# Shaping a minibinder for a B box protein

The binder covers a surface of helices, strands and loops on a B box-type domain-containing protein from Thermoprotei, where charged and nonpolar side chains lie side by side. The binder itself has 92 residues in three helices. All structures and binding effects here are computed, and none comes from experiment.

Target sequence: MAFKTRLCDICESRPAVLKCPSCGRWVCEEDFDYSKNLCVVCASTLCEICGLRPSIGYCRVCGRVGCEECLIQESTVSYVCRECAERLGLRLNSKRYRFRLK

Starting binder: SYLDELIRMAEEQIRLKLEHMNEVMEKYRDKIERNRKVRNLVRRYLEELEEKMREFEEAKERGEKKRTLEIGERIIQIINFIVVVIVKEFPN

Structure prediction before any mutation:
């Protein structure tokens, strides 16, 4: 066998022994959630609304964590999901909080 | 300039995001301390956050504006991950 032991991509202290099927990180046993079959980052960060993308925050109304597609940014630090925004009649513009070059 | 304006926006957003993150961490302090997985994950990302904050200031001082913005995006991402992990693990 001709590969090197690499350190866990999350803790950087213990040997990596598992690859996360979602994000591709190599992680140690302590940083892998066996019940979800994902690394702890992916297990903790998948969008609860769509299940497809990592979460960027949580809806302040319903509490679900969600991705950039499922949450509308209300302020620098707060988000509301599309369902809650519609129910509450909120008019939100996420564009105001971008500083990307693209 | 445009890049200087973007850097000012990044600095303001980082400041506000850090304040919010600290509020979330304080609210769930006891629960985080009792959960080994969450405690270790938060600790590791806080260490990376501290390192990226130093890199942000260094890049800014060197006039490396595009790199400064790239590091700023990573800082926001790390803060977002810490908040999401805590809120997801300890729903109200």
């Amino acid at each position: 066998m001709a590969f090197k032991t690499r350190l866990c991509d999350i803790c950087e202290s213990r040997p990596a022994v598992l690859k996360c099927p979602s994000c591709g990180r190599w992680v140690c046993e302590e940083d892998f959630d066996y019940s979800k079959n994902l690394c702890v980052v992916c297990a903790s960060t998948l969008c609860e609304i769509c299940g497809l993308r990592p979460s960027i925050g949580y809806c302040r109304v319903c509490g679900r964590v969600g991705c950039e597609e499922c949450l509308i940014q209300e302020s620098t630090v707060s988000y509301v999901c599309r369902e809650c925004a519609e129910r509450l009649g909120l008019r939100l513009n996420s564009k105001r909080y971008r500083f990307r070059l693209k | 300039s445009y890049l200087d304006e973007l850097i000012r926006m990044a600095e303001e957003q980082i400041r506000l995001k850090l304040e919010h993150m600290n509020e979330v961490m304080e609210k769930y302090r006891d629960k985080i301390e009792r959960n080994r997985k969450v405690r270790n994950l938060v600790r590791r990302y806080l260490e990376e956050l501290e390192e990226k904050m130093r890199e942000f200031e260094e890049a800014k001082e060197r006039g490396e504006k595009k790199r400064t913005l790239e590091i700023g995006e990573r800082i926001i991402q790390i803060i977002n991950f810490i908040v999401v992990v805590i809120v997801k693990e300890f729903p109200n």

Each round mutates the parent, the best binder so far, and is compared with it. Mutations always refer to the binder.

## Round 1: K17G, R36L, K66E

How do K17G, R36L and K66E affect the starting design?

Prediction: The modelled interaction gets weaker, so the parent stays. Glycine in helix 1 loses the hydrogen bonds to target Y79 and the T76 backbone. Binder position 36 gives up a salt bridge with target E30, and position 66 leaves target L101. Any of these losses could contribute.

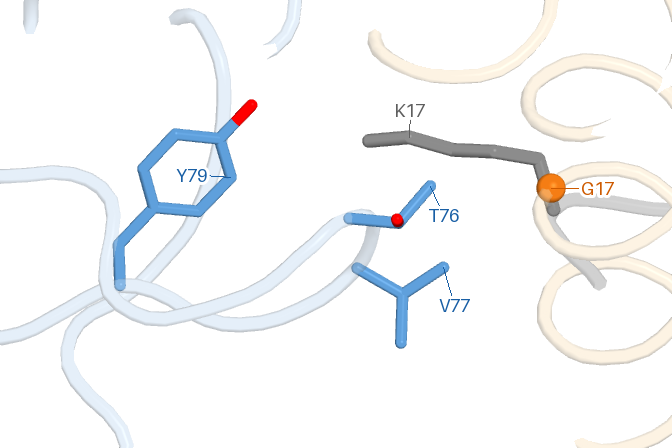
K17G, with the old side chain gray, the new one orange, and target T76, V77 and Y79 blue. Throughout, dashed lines are the polar contacts of just the one model drawn; the text counts only contacts that most of the models share.

## Round 2: Y45E, K66R

What follows from Y45E with K66R?

Prediction: The pair is computed to be favorable and is carried forward. Tyrosine in helix 2 only grazes target R25 and V41, whereas glutamate forms a salt bridge with that arginine. Binder R66 keeps the contact with target L101. Charge pairing is a plausible cause, though neither mutation is tested alone.

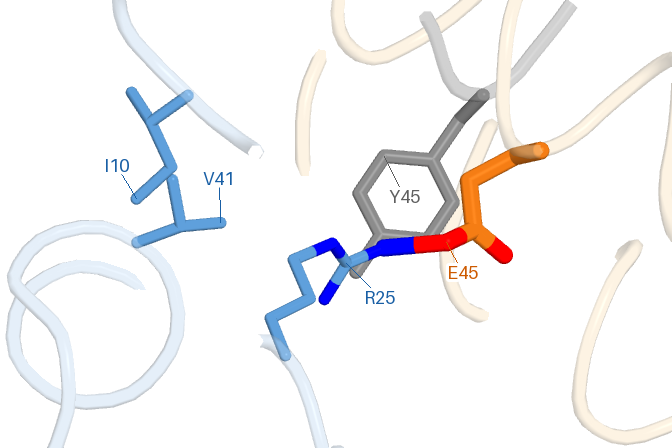
Y45E beside target I10, R25 and V41.

## Round 3: R44K, V84I

Do R44K and V84I change predicted binding?

Prediction: They are predicted to be tolerated, and the parent stays. Lysine keeps the salt bridge with target D9 and adds one with E12. Isoleucine in helix 3 meets the same target residues as valine (T45, S55, I56, G57 and V65), suggesting room for a slightly larger nonpolar group.

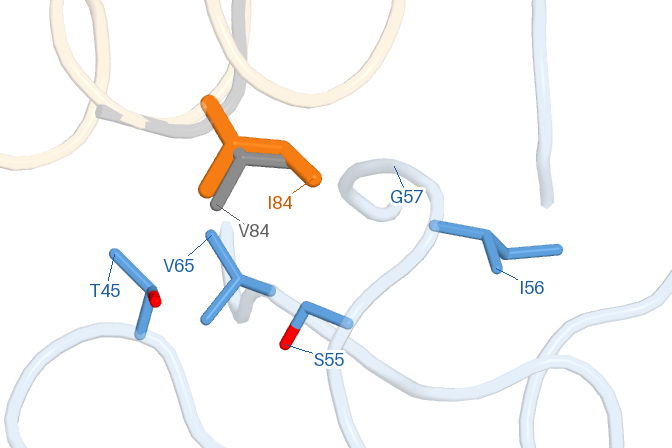
V84I among target T45, S55, I56, G57 and V65.

## Round 4: L69W

What does L69W do in helix 3?

Prediction: Predicted affinity holds about level, and leucine stays. Both side chains rest against target L101, so the larger ring finds no new partner.

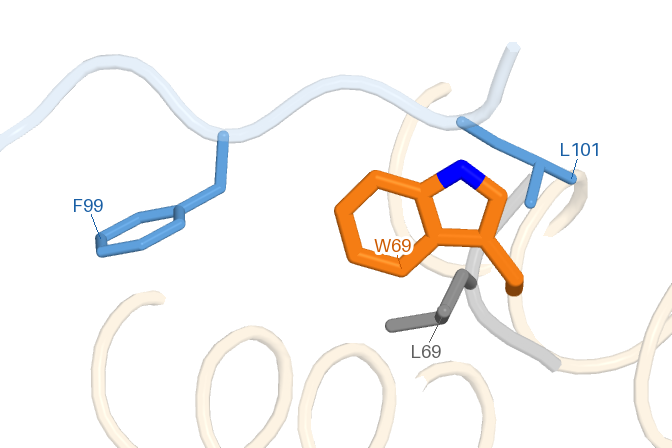
L69W near target F99 and L101.

## Round 5: R44K, V87I, K88R

How do R44K, V87I and K88R fare together?

Prediction: The set is computed to be neutral and is not kept. Binder K44 pairs with target D9 and E12, and isoleucine preserves the contact with target Y58. Binder R88 retains the salt bridge with target E48 and hydrogen-bonds to the S44 backbone. Each mutation conserves chemical character, which may explain the result.

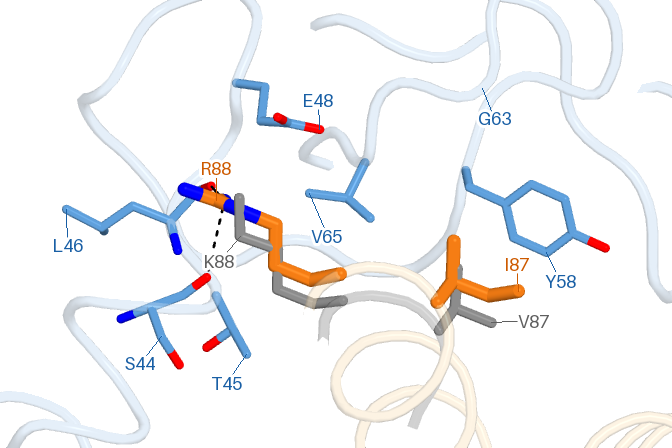
K88R and V87I with target S44, E48, Y58 and V65.

## Round 6: L41K, E73Q, V83F

What is expected of L41K, E73Q and V83F?

Prediction: They are predicted to be damaging, and the parent stays. Lysine puts a positive charge beside target R25, where leucine made an uncharged contact. Glutamine loses the salt bridge with target R100, and phenylalanine loses valine's contact with target Y58. Repulsion and lost contacts may both matter.

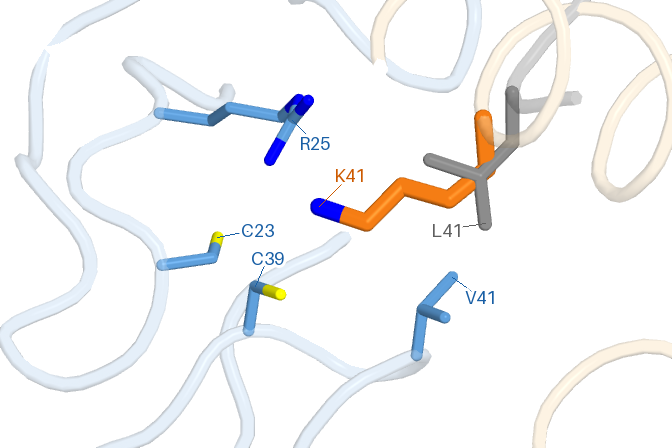
L41K near target C23, R25, C39 and V41.

## Round 7: L41V

How does L41V compare with the parent?

Prediction: Predicted affinity increases, and this variant becomes the parent. Valine touches target R25 and V41 just as leucine does. Elsewhere, binder N40 and K88 gain hydrogen bonds to the backbones of target I10 and S44, respectively, while the salt bridge to target E48 disappears. The smaller side chain may let helix 2 settle differently.

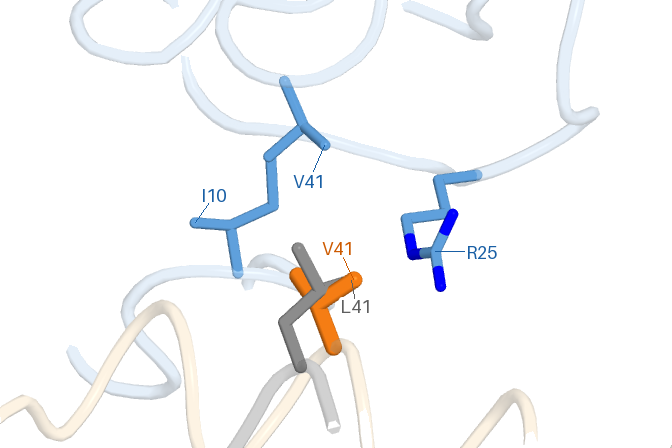
L41V beside target I10, R25 and V41.

## Round 8: L6E, K37R, R44Q

What happens with L6E, K37R and R44Q?

Prediction: The modelled interaction gets stronger, and all three are carried forward. Binder R37 keeps the salt bridge with target D31, hydrogen-bonds to the E30 backbone and no longer crowds the positive R14. Glutamine trades salt bridges with target D9 and E12 for hydrogen bonds to the D9 backbone and R25. Binder E6 still touches target F99 but leaves L101. No single mutation can be credited.

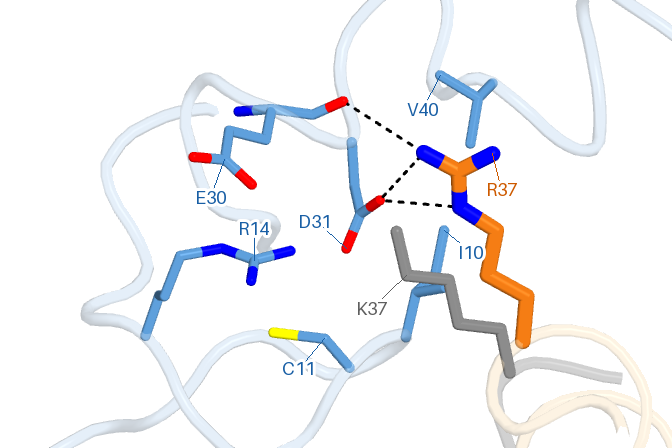
K37R with target I10, R14, E30, D31 and V40.

## Round 9: Q13E, G72A

Where do Q13E and G72A leave the design?

Prediction: Predicted affinity is about the same, so the parent stays. Glutamate exchanges a hydrogen bond to the target's Y97 backbone for one to its F99 backbone, and alanine meets target F99 more fully than glycine. Hydrogen bonds lost at the target's T76 and E30 backbones may offset this.

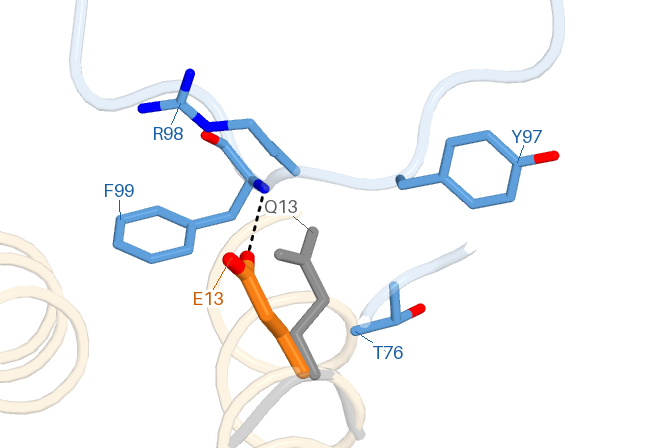
Q13E near target T76, Y97, R98 and F99.

## Round 10: L69R

What is the effect of L69R?

Prediction: It is predicted to be tolerated, but is not kept. Arginine stays against target F99 and lets go of L101, suggesting that this second contact contributes little.

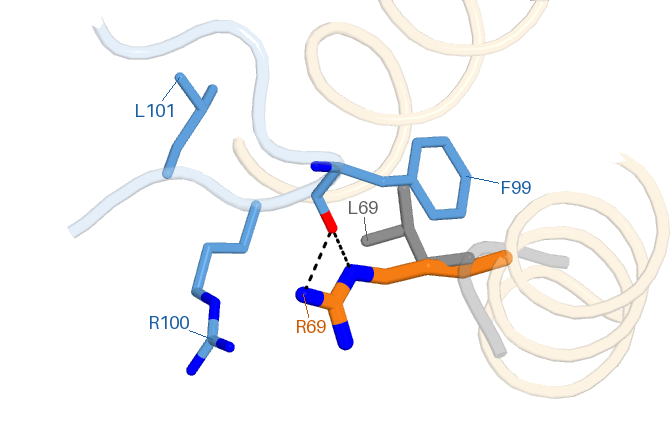
L69R beside target F99, R100 and L101.

## Round 11: R36Y, L69S

How does the interface respond to R36Y and L69S?

Prediction: The modelled interaction is about as strong, and the parent stays. Tyrosine replaces a hydrogen bond to target S13 with bonds to R14 and D31. Serine exchanges nonpolar contacts with target F99 and L101 for a hydrogen bond to R100. Both sites may be permissive, or the effects may cancel.

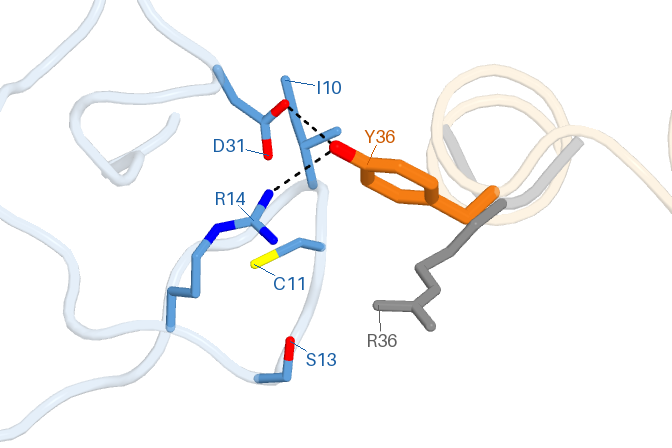
R36Y among target I10, C11, S13, R14 and D31.

## Round 12: M9W, H20W, E45Y

What comes of combining M9W, H20W and E45Y?

Prediction: The combination is computed to be unfavorable and is dropped. The tryptophans broaden their contacts, binder W9 along target R96 to F99 and binder W20 across target Y58, V77 and Y79. Tyrosine, however, reduces the salt bridge with target R25 to a hydrogen bond, and binder V41 and Q44 lose that arginine too. Disruption there may outweigh the added contacts.

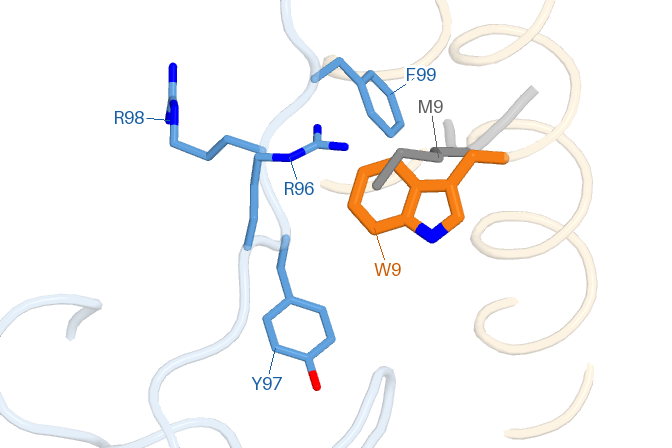
M9W along target R96, Y97, R98 and F99.

## Round 13: E45Q, K88F

How do E45Q and K88F perform?

Prediction: Predicted affinity decreases sharply, and the parent stays. Neutral glutamine loses the salt bridge and only brushes target R25. Phenylalanine still touches target E48 and V65, but its ring cannot replace lysine's hydrogen bond to the S44 backbone. Either mutation could dominate.

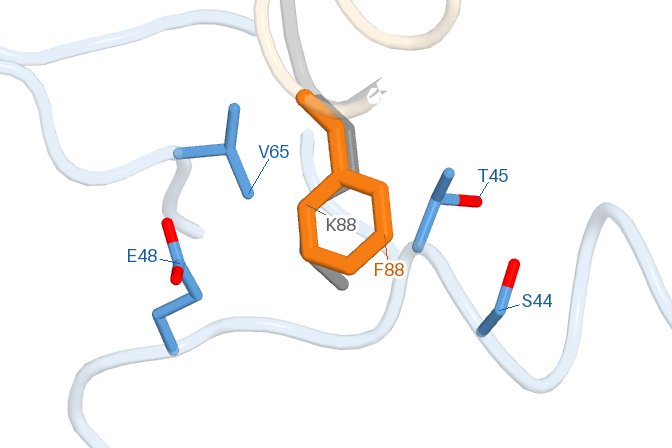
K88F with target S44, T45, E48 and V65.

## Round 14: R37L

What does R37L do on its own?

Prediction: It is computed to be neutral, and arginine stays. Leucine gives up the salt bridge with target D31 and the hydrogen bond to the E30 backbone, and lies against target I10 and V41. Nonpolar contact apparently serves about as well here.

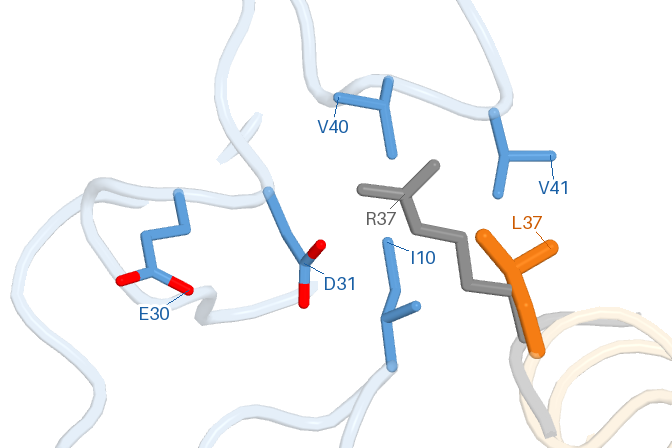
R37L near target I10, E30, D31, V40 and V41.

## Round 15: K88R

How does K88R fare alone?

Prediction: It is predicted to be tolerated, leaving the parent in place. Arginine keeps the hydrogen bond to the target's S44 backbone and adds a salt bridge with target E48. As round 7 also suggests, that bridge seems not to be decisive.

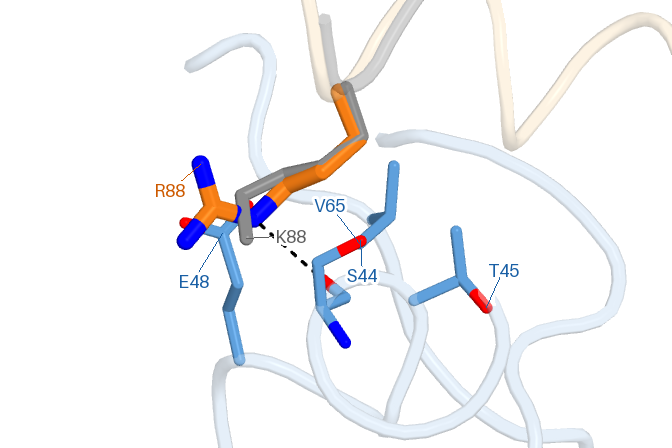
K88R with target S44, T45, E48 and V65.

## Round 16: V84H

What follows from V84H?

Prediction: It is predicted to be severely damaging, so valine stays. Histidine hydrogen-bonds to target S55 but loses T45 and V65, and binder K88 loses its bond to the target's S44 backbone. Since isoleucine is accommodated, the site probably prefers a branched nonpolar side chain to a polar ring.

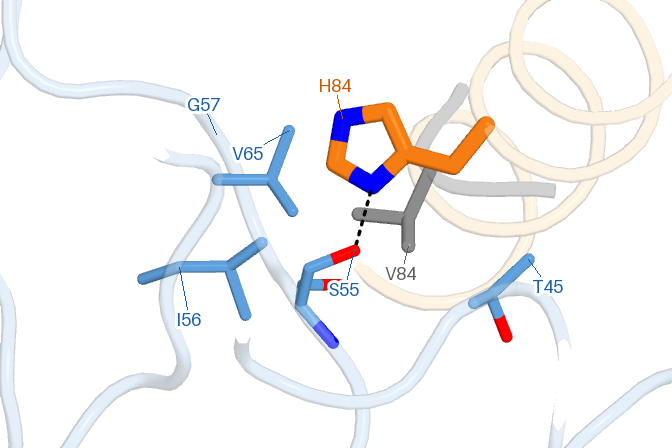
V84H among target T45, S55, I56, G57 and V65.

## Round 17: K17T, Q44V, V87E

What is expected of K17T, Q44V and V87E?

Prediction: The set is computed to be highly unfavorable and is dropped. The variant cannot be placed reliably on the target, so its contacts are unknown. In the parent, the lysine hydrogen-bonds to target T76 and Y79, the glutamine to target D9 and R25, and the valine touches target Y58. Disturbing all three helices together may be too much.

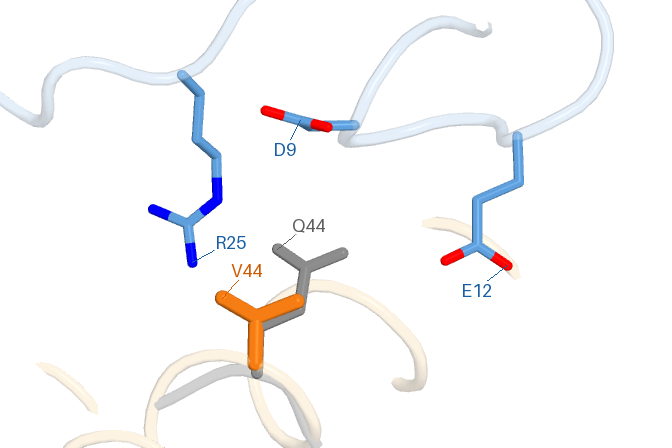
Q44V, laid onto the parent's pose, near target D9, E12 and R25.

## Round 18: E33R

Does E33R alter predicted binding?

Prediction: Predicted affinity is essentially unchanged, and the parent stays. Neither side chain at this helix 1 position keeps a lasting contact with the target, which probably explains why reversing the charge matters little.

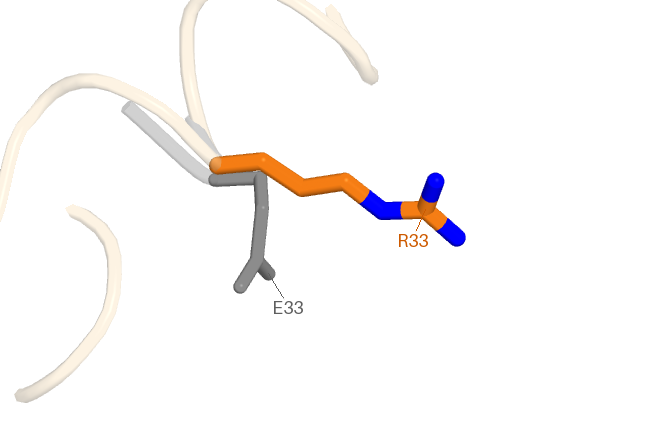
E33R, with no target residue close enough to draw.

## The resulting design

The best design comes from round 8 and carries L6E, K37R, L41V, R44Q, Y45E and K66R. Its modelled interaction is far stronger than that of the start, and its interface is predicted with confidence.

Final binder: SYLDEEIRMAEEQIRLKLEHMNEVMEKYRDKIERNRRVRNVVRQELEELEEKMREFEEAKERGEKRRTLEIGERIIQIINFIVVVIVKEFPN

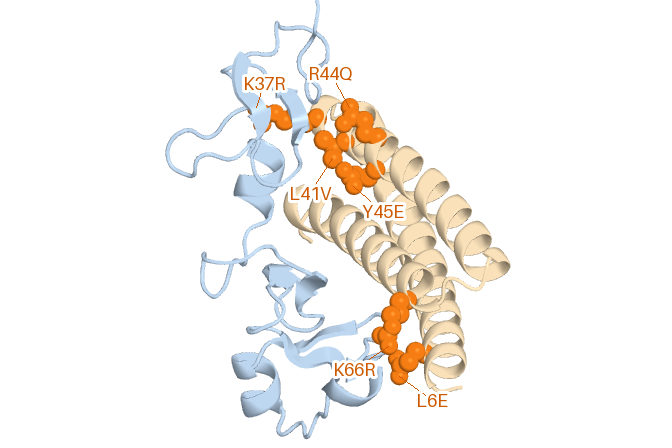
The final complex, with the target pale blue, the binder pale orange and side chains that differ from the start as orange spheres.

## What this target wants

On binder helix 3, the predictions favor valine or isoleucine at 84, against target T45, S55 to G57 and V65. They also favor compact nonpolar residues at 83 and 87 beside target Y58, and lysine or arginine at 88, able to reach the target's S44 backbone.

On helix 2, they favor valine at 41, glutamate at 45 and, less certainly, glutamine at 44, all gathered around target R25. On helix 1, they favor keeping lysine at 17 for its hydrogen bonds to target T76 and Y79. Binder positions 6, 9, 10, 69, 73 and 76 surround target F99, though added bulk there brings no predicted gain. Positions 33, 37 and 69 accept quite different chemistry.

The clearest thing to avoid is histidine at 84. Evidence from combined mutations also argues against positive charge at 41, losing the acid at 45, shortening 17, aromatic rings at 83 or 88, and an acid at 87.